The binder covers a patch of strands and loops on a DUF2917 domain-containing protein from Undibacterium, where aromatic side chains lie beside acidic ones. The binder is an antibody Fv with a heavy and a light chain. All structures and binding outcomes here are computational estimates, and none has been measured.

Target sequence: MKKINAKDSFILQAGEVISASADIVLKLSIDCGRVWVTQEGDEYDYWLQAGETLVLQPLRHIVIEADGEFSRVDLLPCPMNERTPTSGNPRGQLAAA

Starting design: VH: EVQLVQSGAEVKEPGSSVKVSCKASGGSSNPGTVSWVRQAPGQGLEWMGVILTITGGPNYAQKFQGRVTITADESTTTVYMELSSLRSDDTALYYCARAQKVKGSGLRPDRWFDPWGQGTLVTVSS VL: AIRMTQSPSSLSASVGDRVTITCRASQSINKYLNWYQQKPGKAPKVLIYGASNLASGVPSRFSGSGSGTDFTLTISRLQPEDFATYYCQQDSRISWSFGGGTKVEIK

Residues are numbered sequentially along each chain, not by an antibody convention. Each round mutates the working design, the best so far, and is compared with it.

## Round 1: heavy 103

What does heavy Lys103→Leu do? This CDR-H3 lysine lies against target Glu40 and forms a salt bridge with it.

Predicted binding is stronger, and the mutation enters the working design. Leucine gives up the salt bridge but touches target Thr38 and His61 as well as Glu40. Elsewhere, heavy Ser28 gains hydrogen bonds to target Glu43 and Tyr44, and contacts shift around heavy Ile54 and Thr55. Broader nonpolar contact may be worth more here than a charge pair, which water competes for.

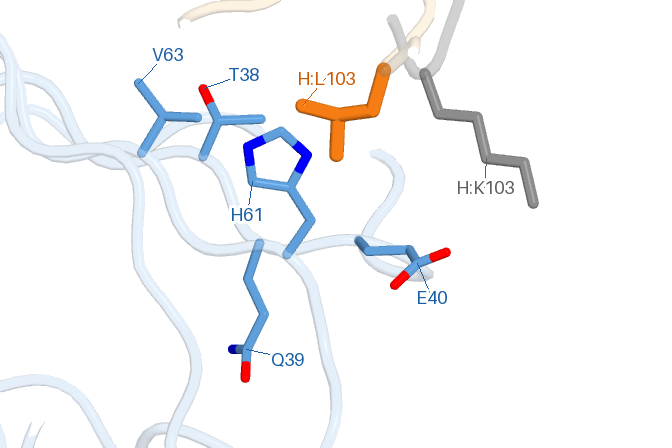
Heavy Lys103→Leu near target Thr38, Glu40 and His61, with the old side chain gray, the new one orange and target residues blue. The close-ups each come from a single predicted structure, whose polar contacts are dashed; a bond that most other predictions lack is treated as absent in the text.

## Round 2: heavy 55

How does heavy Thr55→Leu fare? In CDR-H2, the threonine hydrogen-bonds to the backbone of target Trp47 and touches target Leu48 and Leu94.

The variant is inferior by the score and is dropped. Leucine keeps only a backbone-to-backbone hydrogen bond with Trp47, and a salt bridge between heavy Arg98 and target Glu43 disappears. A small polar side chain probably fits better this close to the target's backbone.

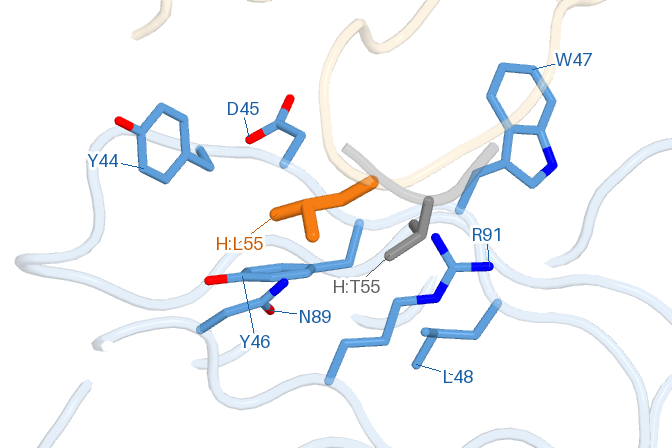
Heavy Thr55→Leu with target Tyr46, Trp47 and Leu48.

## Round 3: heavy 107

What happens with heavy Leu107→Gly? This CDR-H3 leucine rests on target Val17 and Ser19, and its backbone hydrogen-bonds to Ser19.

Predicted binding is about the same, so leucine stays. Glycine loses the side-chain contacts but preserves the hydrogen bond, suggesting that the leucine side chain adds little.

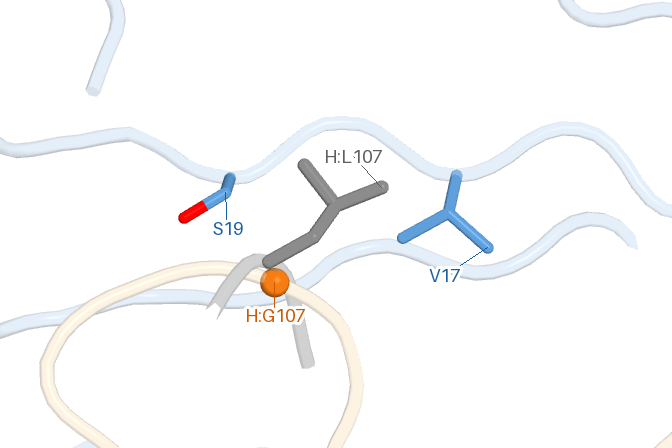
Heavy Leu107→Gly beside target Val17 and Ser19.

## Round 4: heavy 111

What comes of heavy Arg111→Lys? The CDR-H3 arginine lies against target Trp36, hydrogen-bonds to Thr38 and forms salt bridges with Asp45 and Glu65.

Predicted binding is far weaker, and arginine is retained. The variant cannot be placed reliably on the target, so its contacts are unknown. Positive charge alone seems insufficient: arginine's flat guanidinium group can reach several partners at once, which lysine's amine does less readily.

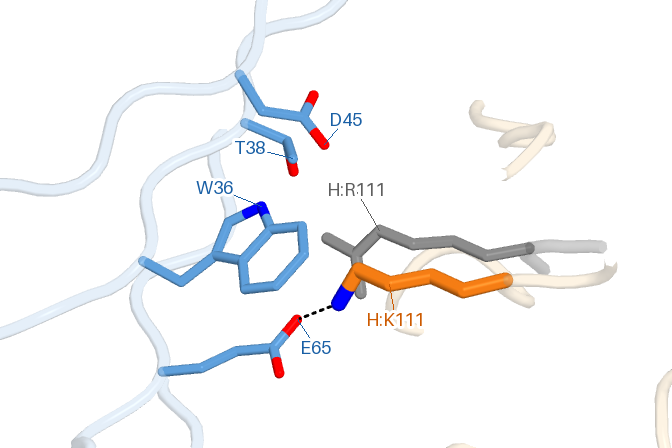
Heavy Arg111→Lys among target Trp36, Thr38, Asp45 and Glu65.

## Round 5: heavy 52

Where does heavy Leu52→Tyr lead? This CDR-H2 leucine nestles among target Trp36, Asp45, Tyr46 and Trp47.

By the score the result is far inferior, and it is discarded. No dependable binding arrangement emerges. A plausible explanation is that the space leucine fills cannot take a larger, rigid ring.

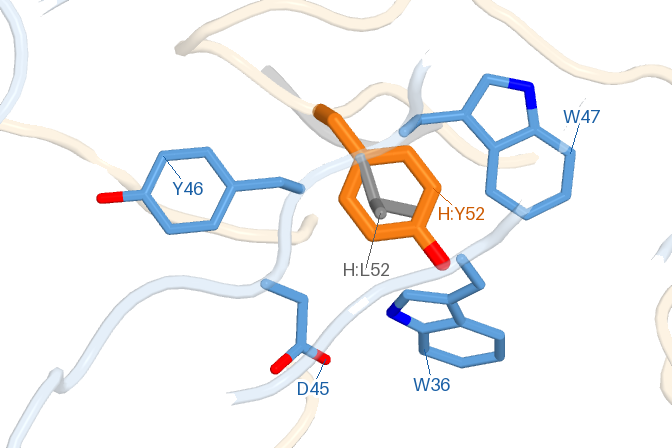
Heavy Leu52→Tyr with target Trp36, Asp45, Tyr46 and Trp47.

## Round 6: heavy 33

What is the effect of heavy Thr33→Asn? The CDR-H1 threonine touches target Trp36.

Weaker binding is predicted, so threonine remains. Asparagine hydrogen-bonds to target Asp45 but leaves Trp36, and heavy Val50 loses contact with target Trp47. The new polar bond apparently does not repay the lost packing against the tryptophans.

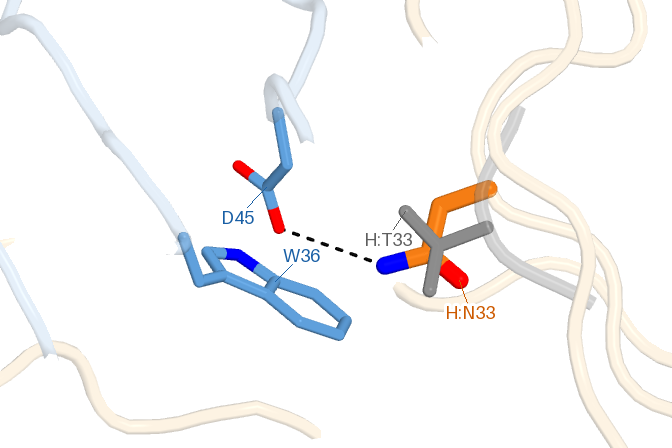
Heavy Thr33→Asn near target Trp36 and Asp45.

## Round 7: light 94

How does light Ile94→Val compare? In the working design, this CDR-L3 isoleucine contacts target Trp36.

The two are about level by the score, and isoleucine is kept. Valine still touches Trp36 and adds a backbone hydrogen bond to target Asp67. Either branched nonpolar side chain seems able to cover the ring.

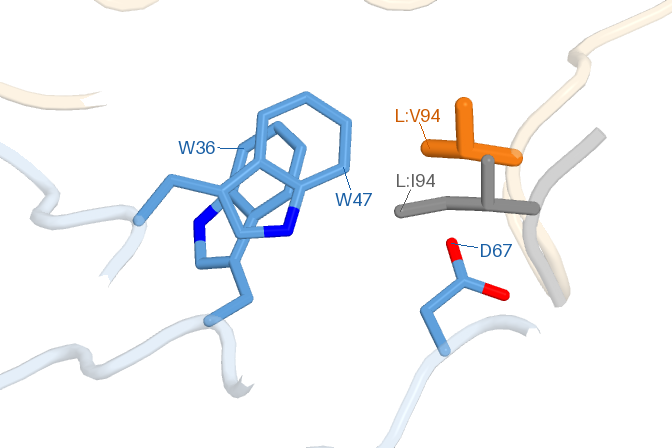
Light Ile94→Val with target Trp36, Trp47 and Asp67.

## Round 8: light 93

What follows from light Arg93→Gln? This CDR-L3 arginine only grazes target Ala14 and Gly15.

Predicted binding hardly moves, and the mutation is not adopted. Glutamine makes no lasting contact with the target. The arginine had no acidic partner there, which likely explains why its charge is dispensable.

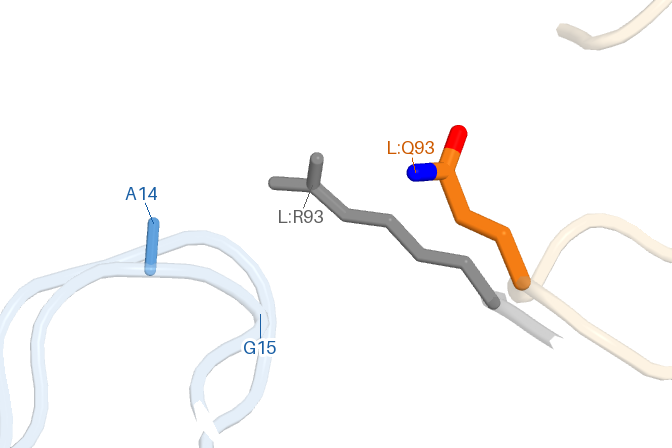
Light Arg93→Gln beside target Ala14 and Gly15.

## Round 9: heavy 108

What does heavy Arg108→Phe bring? The CDR-H3 arginine lies along target Val17 and Glu65, forming a salt bridge with the latter.

The variant is far inferior by the score and is set aside. Phenylalanine touches the same residues but cannot pair with the carboxylate. Covering Glu65 with a nonpolar ring while removing a countercharge is probably costly, so this salt bridge appears to matter more than the one given up at heavy 103.

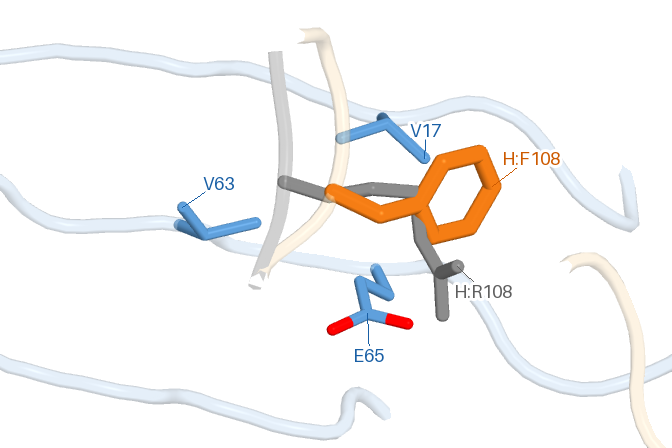
Heavy Arg108→Phe with target Val17, Val63 and Glu65.

## Round 10: heavy 57

How does heavy Gly57→Ser turn out? This CDR-H2 glycine makes only glancing contact with target Arg34 and Trp47.

The variant is superior by the score and becomes the working design, now carrying heavy Lys103→Leu/Gly57→Ser. Serine settles against Trp47. Nearby, heavy Thr55 trades target Leu48 for Tyr46, and heavy Ile54 loses a backbone hydrogen bond to target Arg91. The small side chain likely fills unused space by the tryptophan and may also steady the loop.

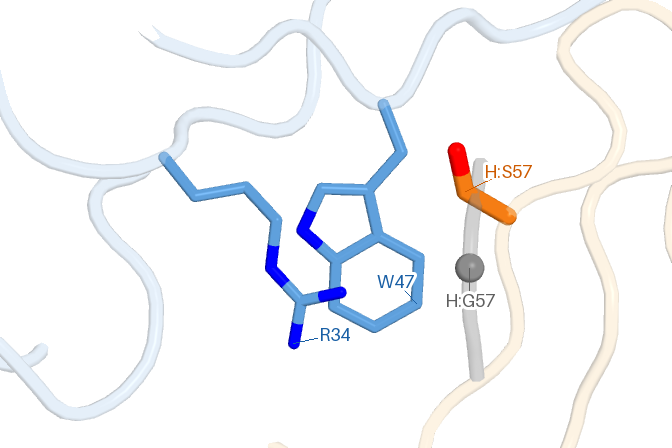
Heavy Gly57→Ser near target Arg34 and Trp47.

## Round 11: heavy 52

What about heavy Leu52→Phe? The leucine still contacts target Trp36, Asp45, Tyr46 and Trp47.

Much weaker binding is predicted, and leucine stays. Phenylalanine reaches the same residues except Tyr46, while heavy Thr33, Val50 and Thr55 lose their contacts with target Trp36, Trp47 and Tyr46, respectively. Since phenylalanine lacks tyrosine's hydroxyl, the ring itself is the likely problem in both variants, pushing neighboring side chains off the target.

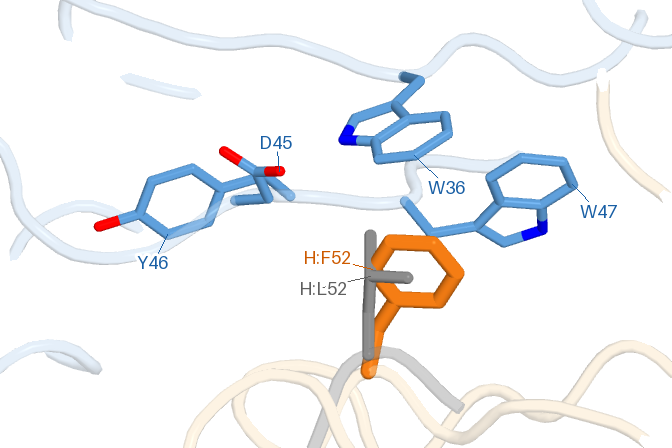
Heavy Leu52→Phe among target Trp36, Asp45, Tyr46 and Trp47.

## Round 12: heavy 55

What results from heavy Thr55→Tyr? The threonine now touches target Tyr46 and Leu94.

Predicted binding is weaker, so the working design stands. Tyrosine instead lies against target Arg91, with a backbone hydrogen bond to it. Heavy Asn59 gains a hydrogen bond to target Asp67, but heavy Ser28 loses its bonds to target Glu43 and Tyr44. As with leucine here, extra bulk seems to disturb the wider fit.

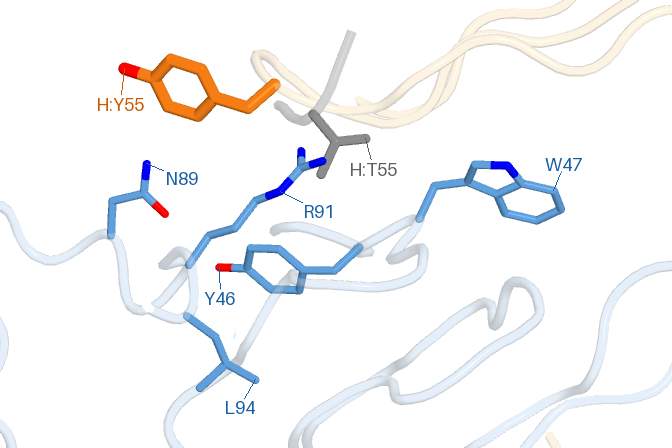
Heavy Thr55→Tyr with target Tyr46, Arg91 and Leu94.

## Round 13: heavy 109

What happens with heavy Pro109→Tyr? This CDR-H3 proline sits against target Thr38 and Val63.

The score rates the variant far inferior, and proline is kept. The modelling yields no trustworthy complex. Tyrosine may be too large for the spot, or losing proline's rigidity may misplace heavy Arg108 and Arg111; this round cannot separate the two explanations.

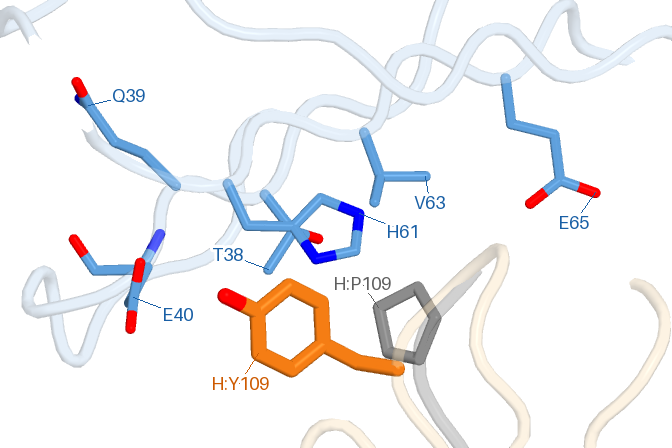
Heavy Pro109→Tyr near target Thr38, Val63 and Glu65.

## Round 14: heavy 111

How does heavy Arg111→Phe fare? The arginine contacts target Trp36 and links Thr38, Asp45 and Glu65 through polar bonds.

Predicted binding is much weaker, and the mutation is dropped. Phenylalanine touches Trp36 and Asp45, but the salt bridges and hydrogen bond are gone, as are the hydrogen bonds from heavy Ser28. A flat shape without charge apparently serves no better than lysine's charge without that shape.

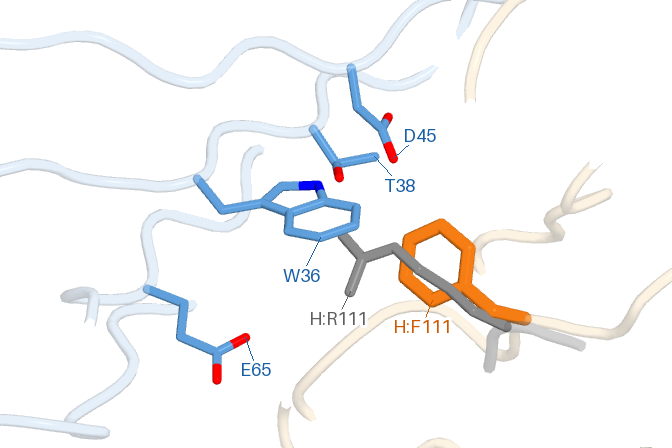
Heavy Arg111→Phe with target Trp36, Thr38, Asp45 and Glu65.

## Round 15: heavy 54

What does heavy Ile54→Val do? This CDR-H2 isoleucine leans on target Tyr44 and Tyr46.

There is no real change in predicted binding, and isoleucine remains. Valine keeps both tyrosines, adds target Pro90 and Leu94, and makes a backbone hydrogen bond to Arg91, while heavy Leu103 loses touch with target Thr38. The added contacts bring no evident gain, perhaps because covering the tyrosines is what counts.

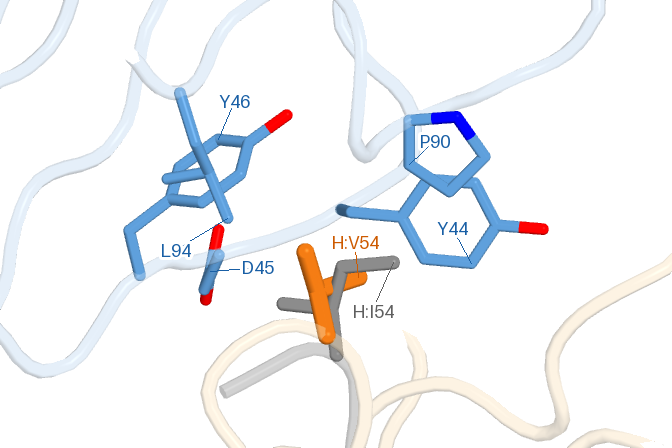
Heavy Ile54→Val near target Tyr44, Tyr46, Pro90 and Leu94.

## Round 16: heavy 111

What comes of heavy Arg111→Leu? The arginine rests on target Trp36, with a hydrogen bond to Thr38 and salt bridges to Asp45 and Glu65.

This variant is far inferior by the score and is not kept. Its position on the target is too uncertain to give contacts. Leucine has neither arginine's reach nor its charge, and the replacements together suggest that the site needs the guanidinium group itself.

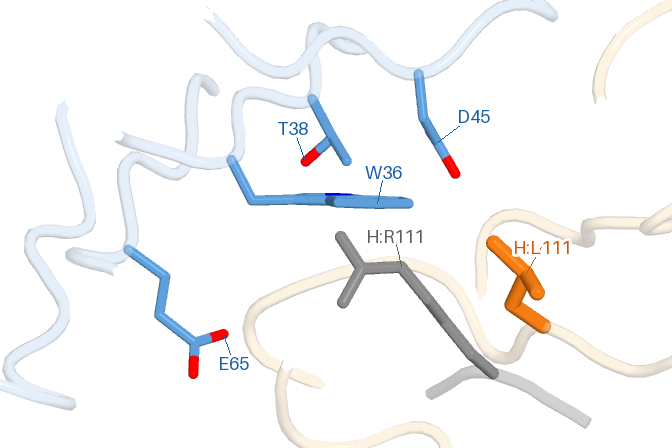
Heavy Arg111→Leu among target Trp36, Thr38, Asp45 and Glu65.

## The resulting design

Which design is best overall? It is the one from round 10, carrying heavy Lys103→Leu/Gly57→Ser. Its predicted binding is far stronger than the starting design's, although the modelled interface is only moderately certain.

Final design: VH: EVQLVQSGAEVKEPGSSVKVSCKASGGSSNPGTVSWVRQAPGQGLEWMGVILTITGSPNYAQKFQGRVTITADESTTTVYMELSSLRSDDTALYYCARAQKVLGSGLRPDRWFDPWGQGTLVTVSS VL: AIRMTQSPSSLSASVGDRVTITCRASQSINKYLNWYQQKPGKAPKVLIYGASNLASGVPSRFSGSGSGTDFTLTISRLQPEDFATYYCQQDSRISWSFGGGTKVEIK

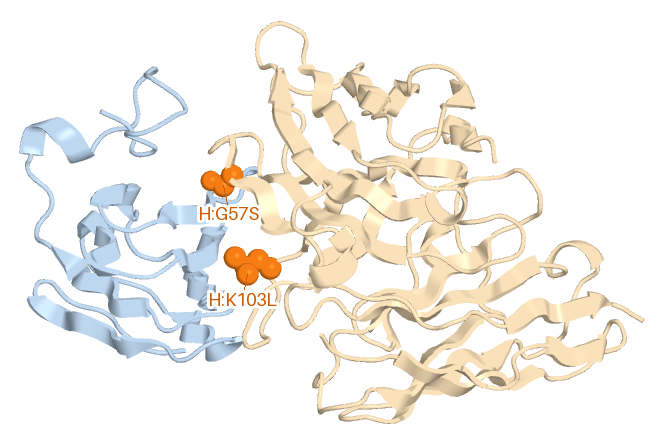
The whole final complex, with the target pale blue, the binder pale orange and side chains that differ from the start as orange spheres.

## What the target wants

What do the predictions favor? At the acidic target residues Asp45 and Glu65, they favor arginine: heavy Arg111 spanning both and heavy Arg108 pairing with Glu65. Between these arginines, heavy Pro109 is preferred against target Thr38 and Val63. Not every acid needs a countercharge, since leucine outperforms lysine at heavy 103, beside target Glu40.

On target Trp36, Tyr46 and Trp47, the predictions favor small or medium side chains that fit closely: leucine at heavy 52, threonine at heavy 33 and 55, and serine at heavy 57. Isoleucine and valine do about equally well at heavy 54 and light 94, and the side chains at heavy 107 and light 93 seem to matter little.

The predictions argue against aromatic rings at heavy 52, 108 and 109, added bulk at heavy 55, trading the tryptophan contact of heavy Thr33 for a hydrogen bond, and replacing heavy Arg111, even with lysine.